Student: What is the target, and where does the binder sit on it?

Tutor: It is MJ0572, an uncharacterized protein from Methanocaldococcus jannaschii. The binder, a nanobody, is modelled against a mostly helical surface that mixes hydrophobic and polar side chains. All structures and binding effects here are computed, and none is measured.

Student: Here is the target sequence: MDENIKKAEYYYKKGVEVGNKGDVEKALEYFNKAIELNPFYRDAWFNKALALRILGRYEEARECFFRGLAVEKHLTHKKYNSDDEK

And here is the starting nanobody: QWQLVESGGGLVQAGGSLRLSCTASGFTISDFVLGWYRQTAGNEREWVAFIFDNDDALYADSVEGRFTISRDNAKNTVYLQMNSLKPEDTAVYYCAARRFGRGHFDPNFYWGQGTPVTVSS

A model of the two together, with the target as the first chain:
Amino acid sequence: MDENIKKAEYYYKKGVEVGNKGDVEKALEYFNKAIELNPFYRDAWFNKALALRILGRYEEARECFFRGLAVEKHLTHKKYNSDDEK
Amino acid sequence: QWQLVESGGGLVQAGGSLRLSCTASGFTISDFVLGWYRQTAGNEREWVAFIFDNDDALYADSVEGRFTISRDNAKNTVYLQMNSLKPEDTAVYYCAARRFGRGHFDPNFYWGQGTPVTVSS
């Protein structure tokens, strides 16, 4: 579980690196790998959406953006309930 | 150097309206995705609305139909028109900006200081 989260962070950072160098299609591949390993990785969803918008794939980008927001809401709600102790 | 300054918050009765403004200095908003978030005490910030460089706008389900995000690139300002306000809209509202485009995949947002909104019953 934690190992997959760390691998997801690795691929996410690789996606940011190559995307910042201009290889948006490779960045998209890395963000997809990060999401596969951690479907609750909000930043990977948002950066996938950004990559898709740059590539002109607007409908797909909108869906990914909403998935990232849905993940954020789910994690915040779960964390809040878990942190209510005392 | 780069600043976002919100204004327009205040106290309003349920059913009322407010318009928030956020003016940028040090950068041109036309190259950014702009948004509004809100935060209640003891909770993480919650996304409210985004507007993209092509003026495509997205809204949280809780505000869709009641809130409208817009921008005026000539005034370097983004707006949030809030109608039919409810007590649960009470929060500190933050303007946010993120550079959009090739070479800008860092997830950094620039944030304003926040403007408090209180909606009384």
């Amino acid at each position: 579980m934690d190992e997959n989260i760390k691998k997801a962070e690795y691929y996410y950072k690789k996606g940011v690196e190559v995307g910042n160098k201009g290889d948006v299609e490779k960045a998209l591949e890395y963000f997809n790998k990060a999401i596969e390993l951690n479907p609750f990785y909000r930043d990977a969803w948002f950066n996938k959406a950004l990559a898709l918008r740059i590539l002109g794939r607007y409908e797909e980008a909108r869906e990914c953006f909403f998935r990232g927001l849905a993940v954020e809401k789910h994690l915040t709600h779960k964390k809040y309930n878990s942190d209510d102790e005392k | 150097q780069w600043q976002l300054v919100e204004s327009g918050g205040g106290l309003v009765q349920a059913g009322g309206s407010l318009r928030l403004s956020c003016t940028a200095s040090g950068f041109t908003i036309s190259d950014f995705v702009l948004g509004w978030y809100r935060q209640t005490a003891g909770n993480e910030r919650e996304w409210v609305a985004f507007i993209f460089d092509n003026d495509d706008a997205l809204y949280a389900d809780s505000v869709e139909g009641r809130f409208t995000i817009s921008r005026d690139n000539a005034k370097n300002t983004v707006y949030l028109q809030m109608n039919s306000l409810k007590p649960e809209d009470t929060a500190v509202y933050y303007c946010a900006a993120r550079r959009f485009g090739r070479g800008h995949f860092d997830p950094n947002f620039y944030w304003g200081q926040g403007t408090p909104v209180t909606v009384s019953s």

With each chain numbered sequentially, rather than by an antibody scheme, what touches what?

Tutor: The binder's CDR3 lies against target N20, N47, L50 and their neighbors. CDR2 faces target R53 and R62, while framework W47 rests on target F65, F66 and L69. Each step is compared with the parent, the best design so far.

Student: What happens with R102V and F105H together in CDR3?

Tutor: Predicted affinity decreases. F105 fills a largely hydrophobic pocket that includes target V16, V24, F31, L50 and I54, whereas the more polar histidine finds no stable contact. R102 lies against target V24 and I54; valine meets V16 instead and hydrogen-bonds to N20 through its backbone. The pose also differs. Emptying the pocket is a plausible cause, but the changes are not separated, and neither is kept.

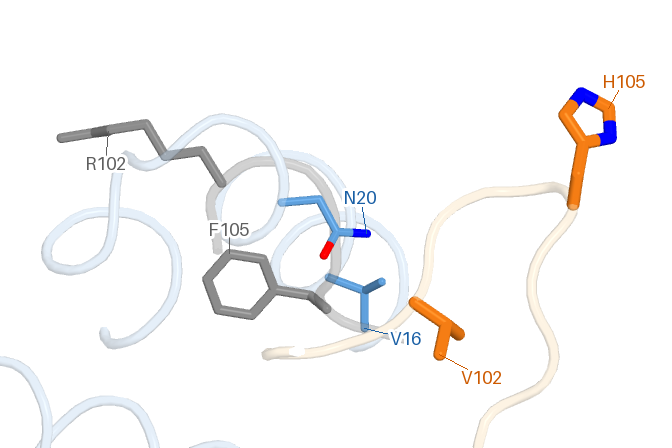
R102V and F105H near target V16 and N20, with the old binder overlaid on the new pose, old side chains gray, new ones orange and target residues blue. These views use one predicted model apiece and draw its polar contacts as dashes; only those that persist from model to model count as bonds in the text.

Student: What about R98Q, also in CDR3?

Tutor: Predicted affinity stays about level. Arginine hydrogen-bonds to target N47, while glutamine leans against target L50. Other contacts come and go, so the exchanges may balance. The parent stays.

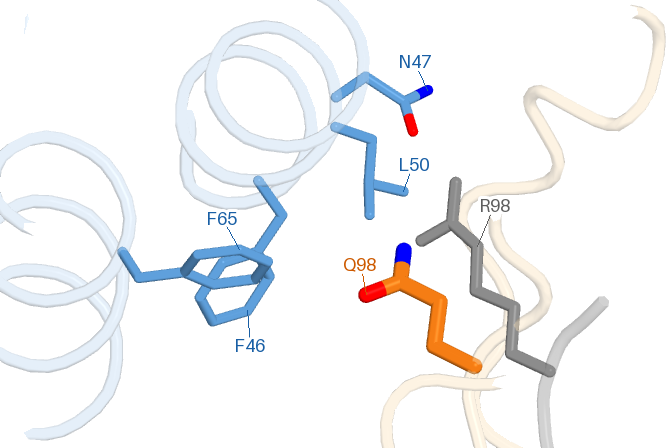
R98Q with target F46, N47, L50 and F65.

Student: And R98K?

Tutor: Again, predicted affinity hardly moves. Lysine retains the positive charge and the hydrogen bond to target N47, and also touches L50. Arginine seems replaceable here, but lysine offers no advantage and is not adopted.

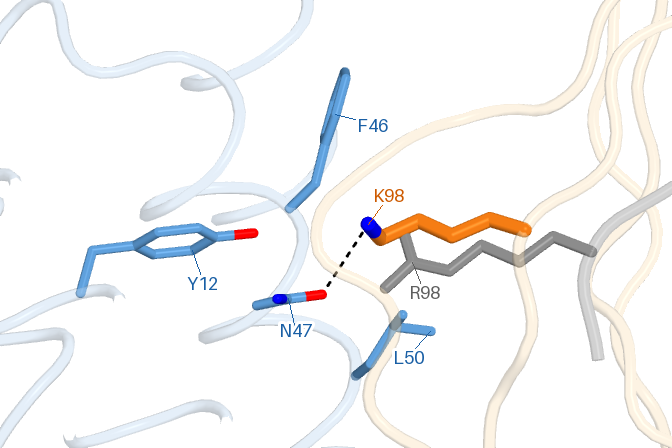
R98K with target Y12, F46, N47 and L50.

Student: How does F52E in CDR2 fare?

Tutor: It decreases predicted affinity. The phenylalanine ring rests against target R53. Glutamate could in principle pair with that arginine, but the variant cannot be placed reliably, so its contacts are unknown. Losing the aromatic surface may be the cost, and F52 stays.

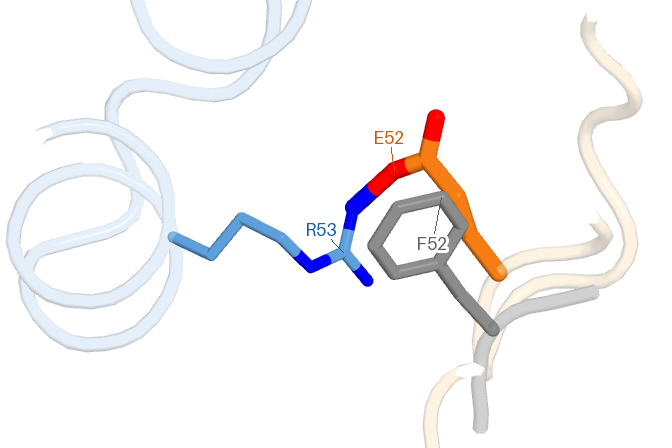
F52E beside target R53.

Student: What does F50Y do in the same loop?

Tutor: There is a slight decrease in predicted affinity, so it is dropped. Both rings contact target F65. The added hydroxyl may be less comfortable beside that hydrophobic residue, though the contacts show no clear cause.

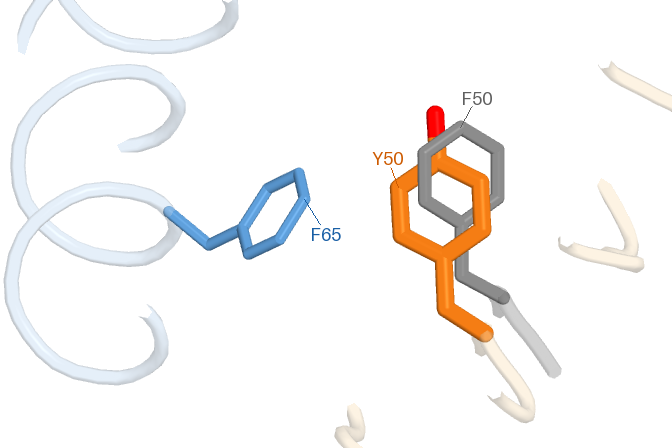
F50Y beside target F65.

Student: Suppose N54D in CDR2 comes with H104Y in CDR3?

Tutor: Predicted affinity is essentially unchanged. Aspartate turns a hydrogen bond with target R53 into a salt bridge, but binder D53 loses its own bridge to that arginine, so one acid may simply replace another. Tyrosine preserves the bond from position 104 to target N20, which uses the backbone. Neither change is carried forward.

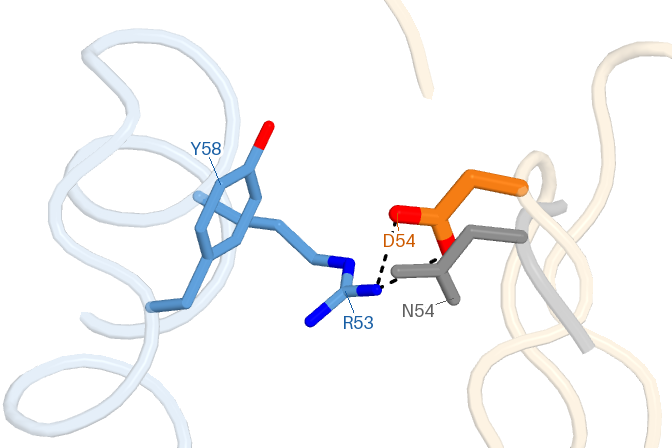
N54D with target R53 and Y58.

Student: What about D56E in CDR2?

Tutor: This step leaves predicted affinity about where it is. Aspartate forms salt bridges with target R53 and R62. The longer glutamate pairs only with R62 but also lies along it, perhaps offsetting the lost bridge. The parent keeps D56.

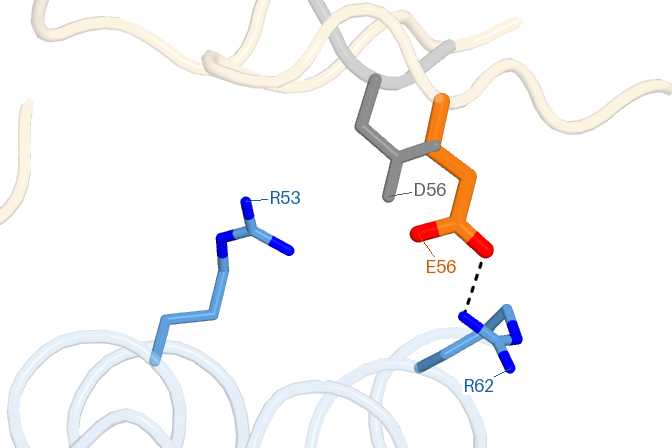
D56E with target R53 and R62.

Student: And F100M in CDR3?

Tutor: Predicted affinity holds steady. Methionine touches target L50 and R53, just as phenylalanine does. A flexible hydrophobic chain can apparently stand in for the ring, but it reaches nothing new and is not kept.

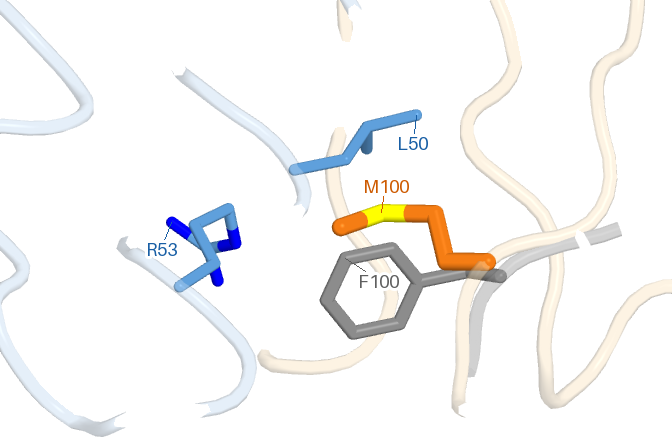
F100M with target L50 and R53.

Student: What follows from Y59F in CDR2?

Tutor: No real shift in predicted affinity follows. Either ring only grazes target F66, so the hydroxyl probably matters little to the interface. The parent remains.

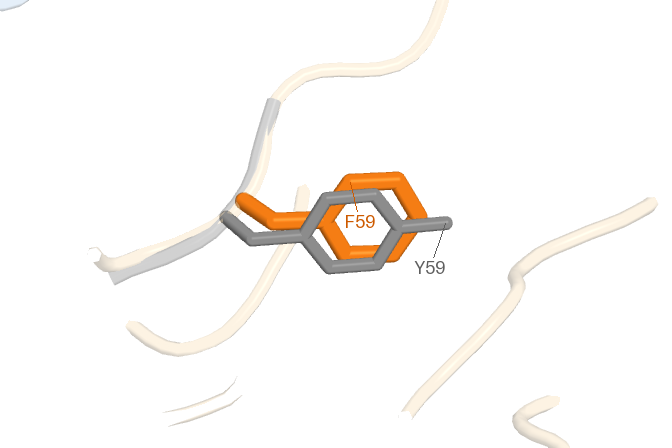
Y59F, with no target residue close enough to be drawn.

Student: How about F100Y with G103Q, both in CDR3?

Tutor: Together they leave predicted affinity much the same. Tyrosine adds target I54 to the contacts with L50 and R53. Where glycine only brushes the target, Q103 makes a backbone-to-backbone hydrogen bond with G19 and touches N20 and K21. Losses elsewhere, including binder D53's salt bridge, may cancel these gains. Both changes are set aside.

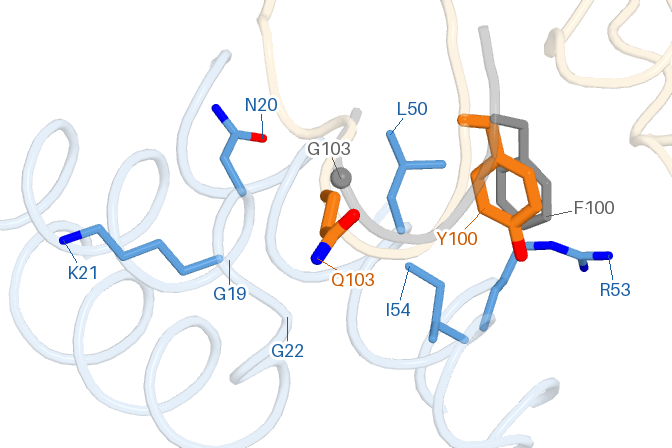
F100Y and G103Q with target G19, N20, K21, L50, R53 and I54.

Student: And F100W?

Tutor: Predicted affinity increases greatly, and this becomes the parent. Tryptophan keeps target L50 and R53 and also reaches A49 and F65, although binder N54 loses its hydrogen bond to R53. The broad indole probably fills hydrophobic space that phenylalanine, methionine and tyrosine leave open, since none of them reaches A49 or F65 from this position.

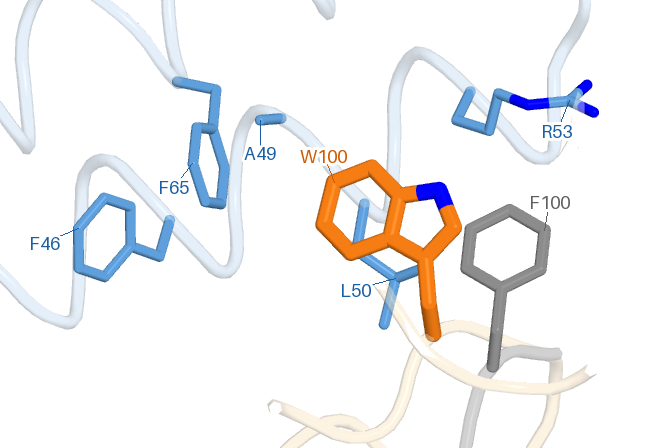
F100W with target F46, A49, L50, R53 and F65.

Student: What does P107A do in CDR3?

Tutor: It increases predicted affinity and joins W100 in the parent. Neither proline nor alanine holds a stable target contact in this comparison, so direct contacts do not explain the gain. Neighboring binder D106 picks up a hydrogen bond to target N20. Proline restricts the backbone, and removing it may let the loop settle more favorably.

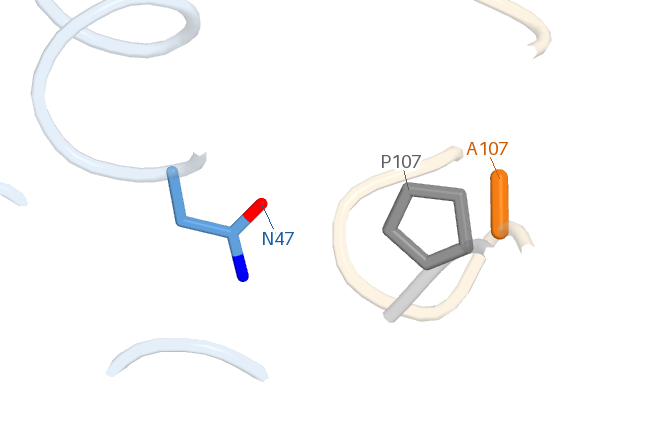
P107A near target N47.

Student: What about R98Q now, paired with G101V in the same loop?

Tutor: Predicted affinity increases slightly, and both are carried forward. Position 98 trades its hydrogen bond to target N47 for contact with F46, while valine, like glycine, only skims L50. Binder A107 now meets target D43, and binder F109 meets target F65. R98Q alone is neutral in the starting design, but the parent now differs, so neither change can take the credit.

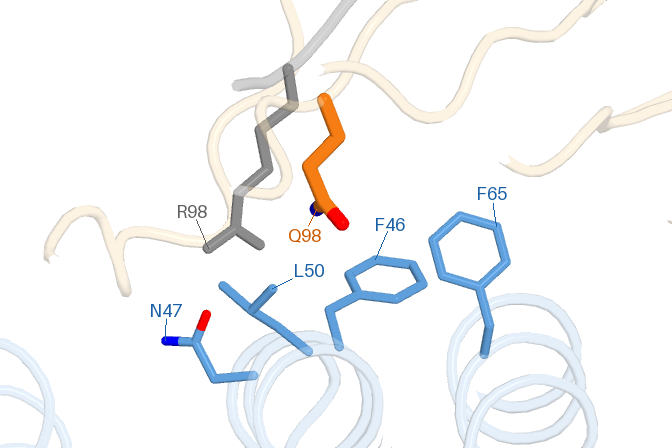
R98Q with target F46, N47, L50 and F65.

Student: How does H104V fare?

Tutor: Predicted affinity is about the same. Histidine's backbone hydrogen bond to target N20 disappears, and valine makes only glancing contact with N20 and L50. That bond seems dispensable, though the parent keeps H104.

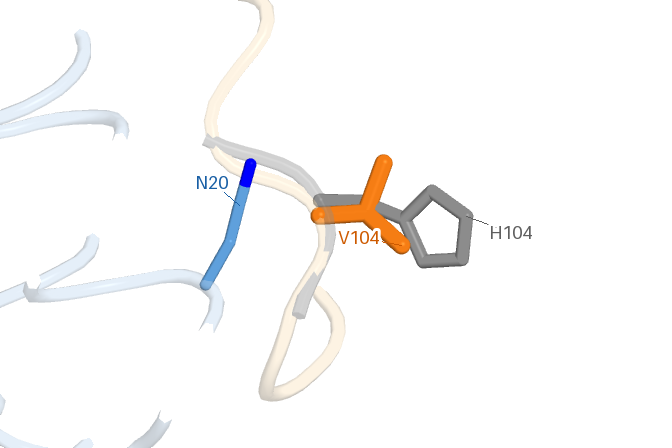
H104V beside target N20.

Student: Back in CDR2, what about D53Y?

Tutor: Predicted affinity decreases, so it is discarded. Aspartate forms a salt bridge with target R53, whereas tyrosine simply rests against it. A neutral ring apparently does not make up for the charge pairing.

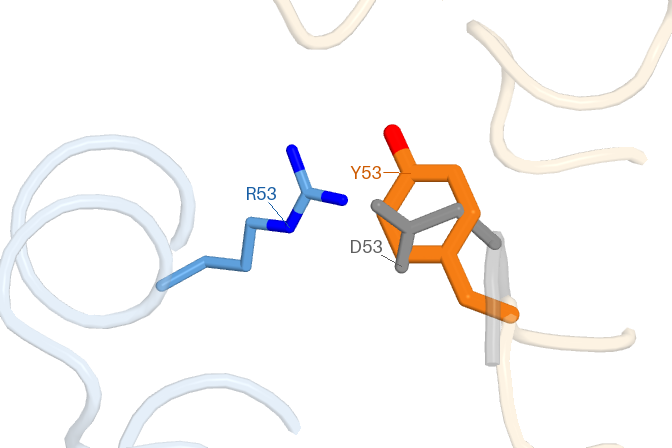
D53Y beside target R53.

Student: And D53W?

Tutor: That also decreases predicted affinity. Tryptophan touches target R53 and Y58, but the salt bridge is again gone. Both results suggest that, in this parent, a small acid suits the position better than added aromatic surface. D53 stays.

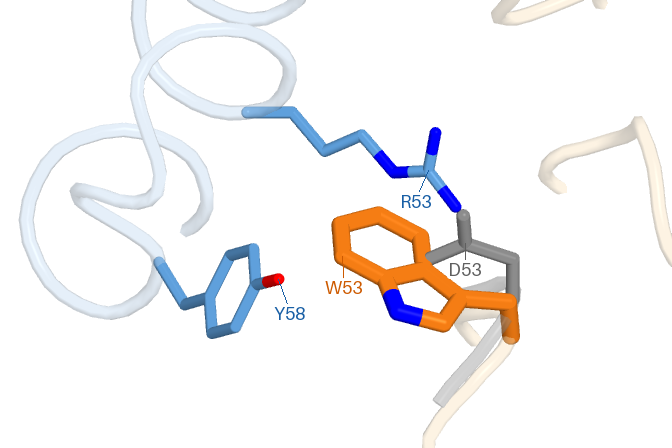
D53W with target R53 and Y58.

Student: What happens with Q98L and A107S?

Tutor: Little happens to predicted affinity. Leucine keeps glutamine's contact with target F46 and adds F65, but binder F109 loses F65. Serine gains a hydrogen bond to target D43, while the backbone bond that A107 makes to target N47 in this parent is lost. These look like even trades, and neither is adopted.

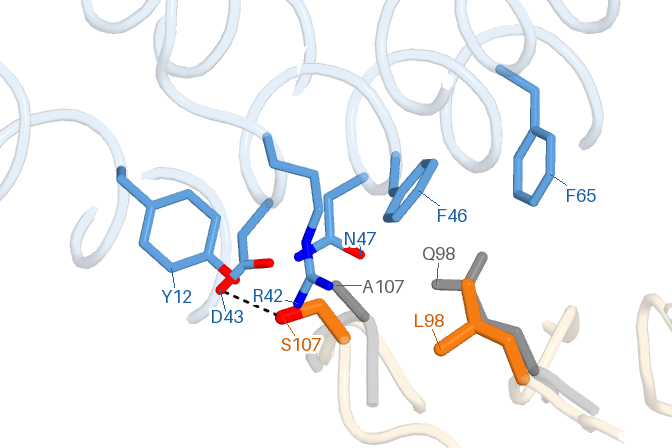
Q98L and A107S with target D43, F46, N47 and F65.

Student: And F105W with A107K?

Tutor: The pair decreases predicted affinity and is not kept. Tryptophan contacts the same pocket as phenylalanine and adds hydrogen bonds to target G19 and N47. Lysine gives up alanine's contacts with target D43 and N47 and bonds to the backbone of target K86. The pose shifts, and binder F109 leaves target F65. Extra bulk at either position may be responsible, so new hydrogen bonds alone are no assurance of improvement.

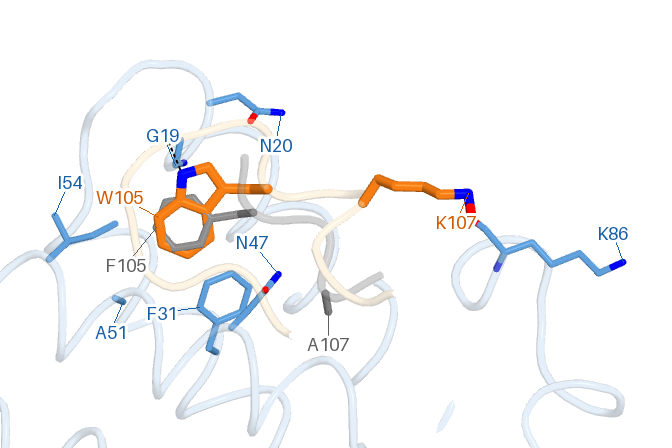
F105W and A107K with target G19, N20, F31, N47, A51, I54 and K86.

Student: Which design comes out best overall?

Tutor: The one carrying R98Q, W100 from the F100W change, G101V and P107A. Its predicted affinity is far above that of the start, and its interface is modelled with confidence.

Its sequence is: QWQLVESGGGLVQAGGSLRLSCTASGFTISDFVLGWYRQTAGNEREWVAFIFDNDDALYADSVEGRFTISRDNAKNTVYLQMNSLKPEDTAVYYCAAQRWVRGHFDANFYWGQGTPVTVSS

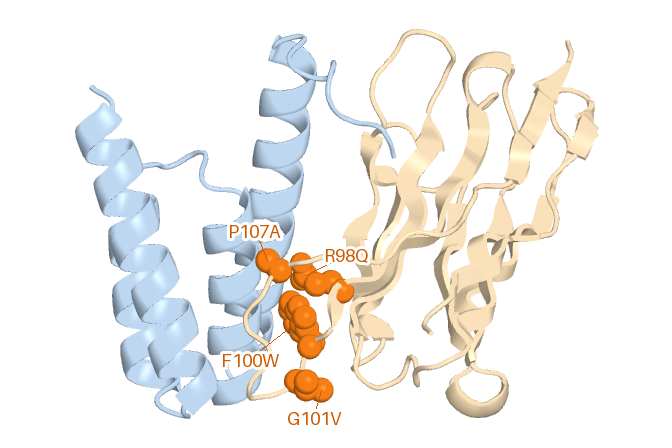
The whole final complex, with the target pale blue, the binder pale orange and side chains that differ from the start as orange spheres.

Student: So what does this target want from a binder?

Tutor: Most clearly, the predictions favor tryptophan at binder position 100, spanning target A49, L50, R53 and F65. They favor keeping phenylalanine at 105 in the hydrophobic pocket, although its replacements come only in paired changes. Alanine is preferred over proline at 107, and Q98 with V101 adds a little. In CDR2 they favor aspartate at 53, paired with target R53, and phenylalanines at 50 and 52, which lie against target F65 in the final model. Binder positions 54, 56, 59, 98 and 104 tolerate the changes tried.

The predictions argue against an aromatic at 53, glutamate at 52 and, mildly, tyrosine at 50, as well as the pairs V102 with H105 and W105 with K107. Overall, they favor aromatic side chains fitted to the target's hydrophobic patches, with an acid placed to meet its R53.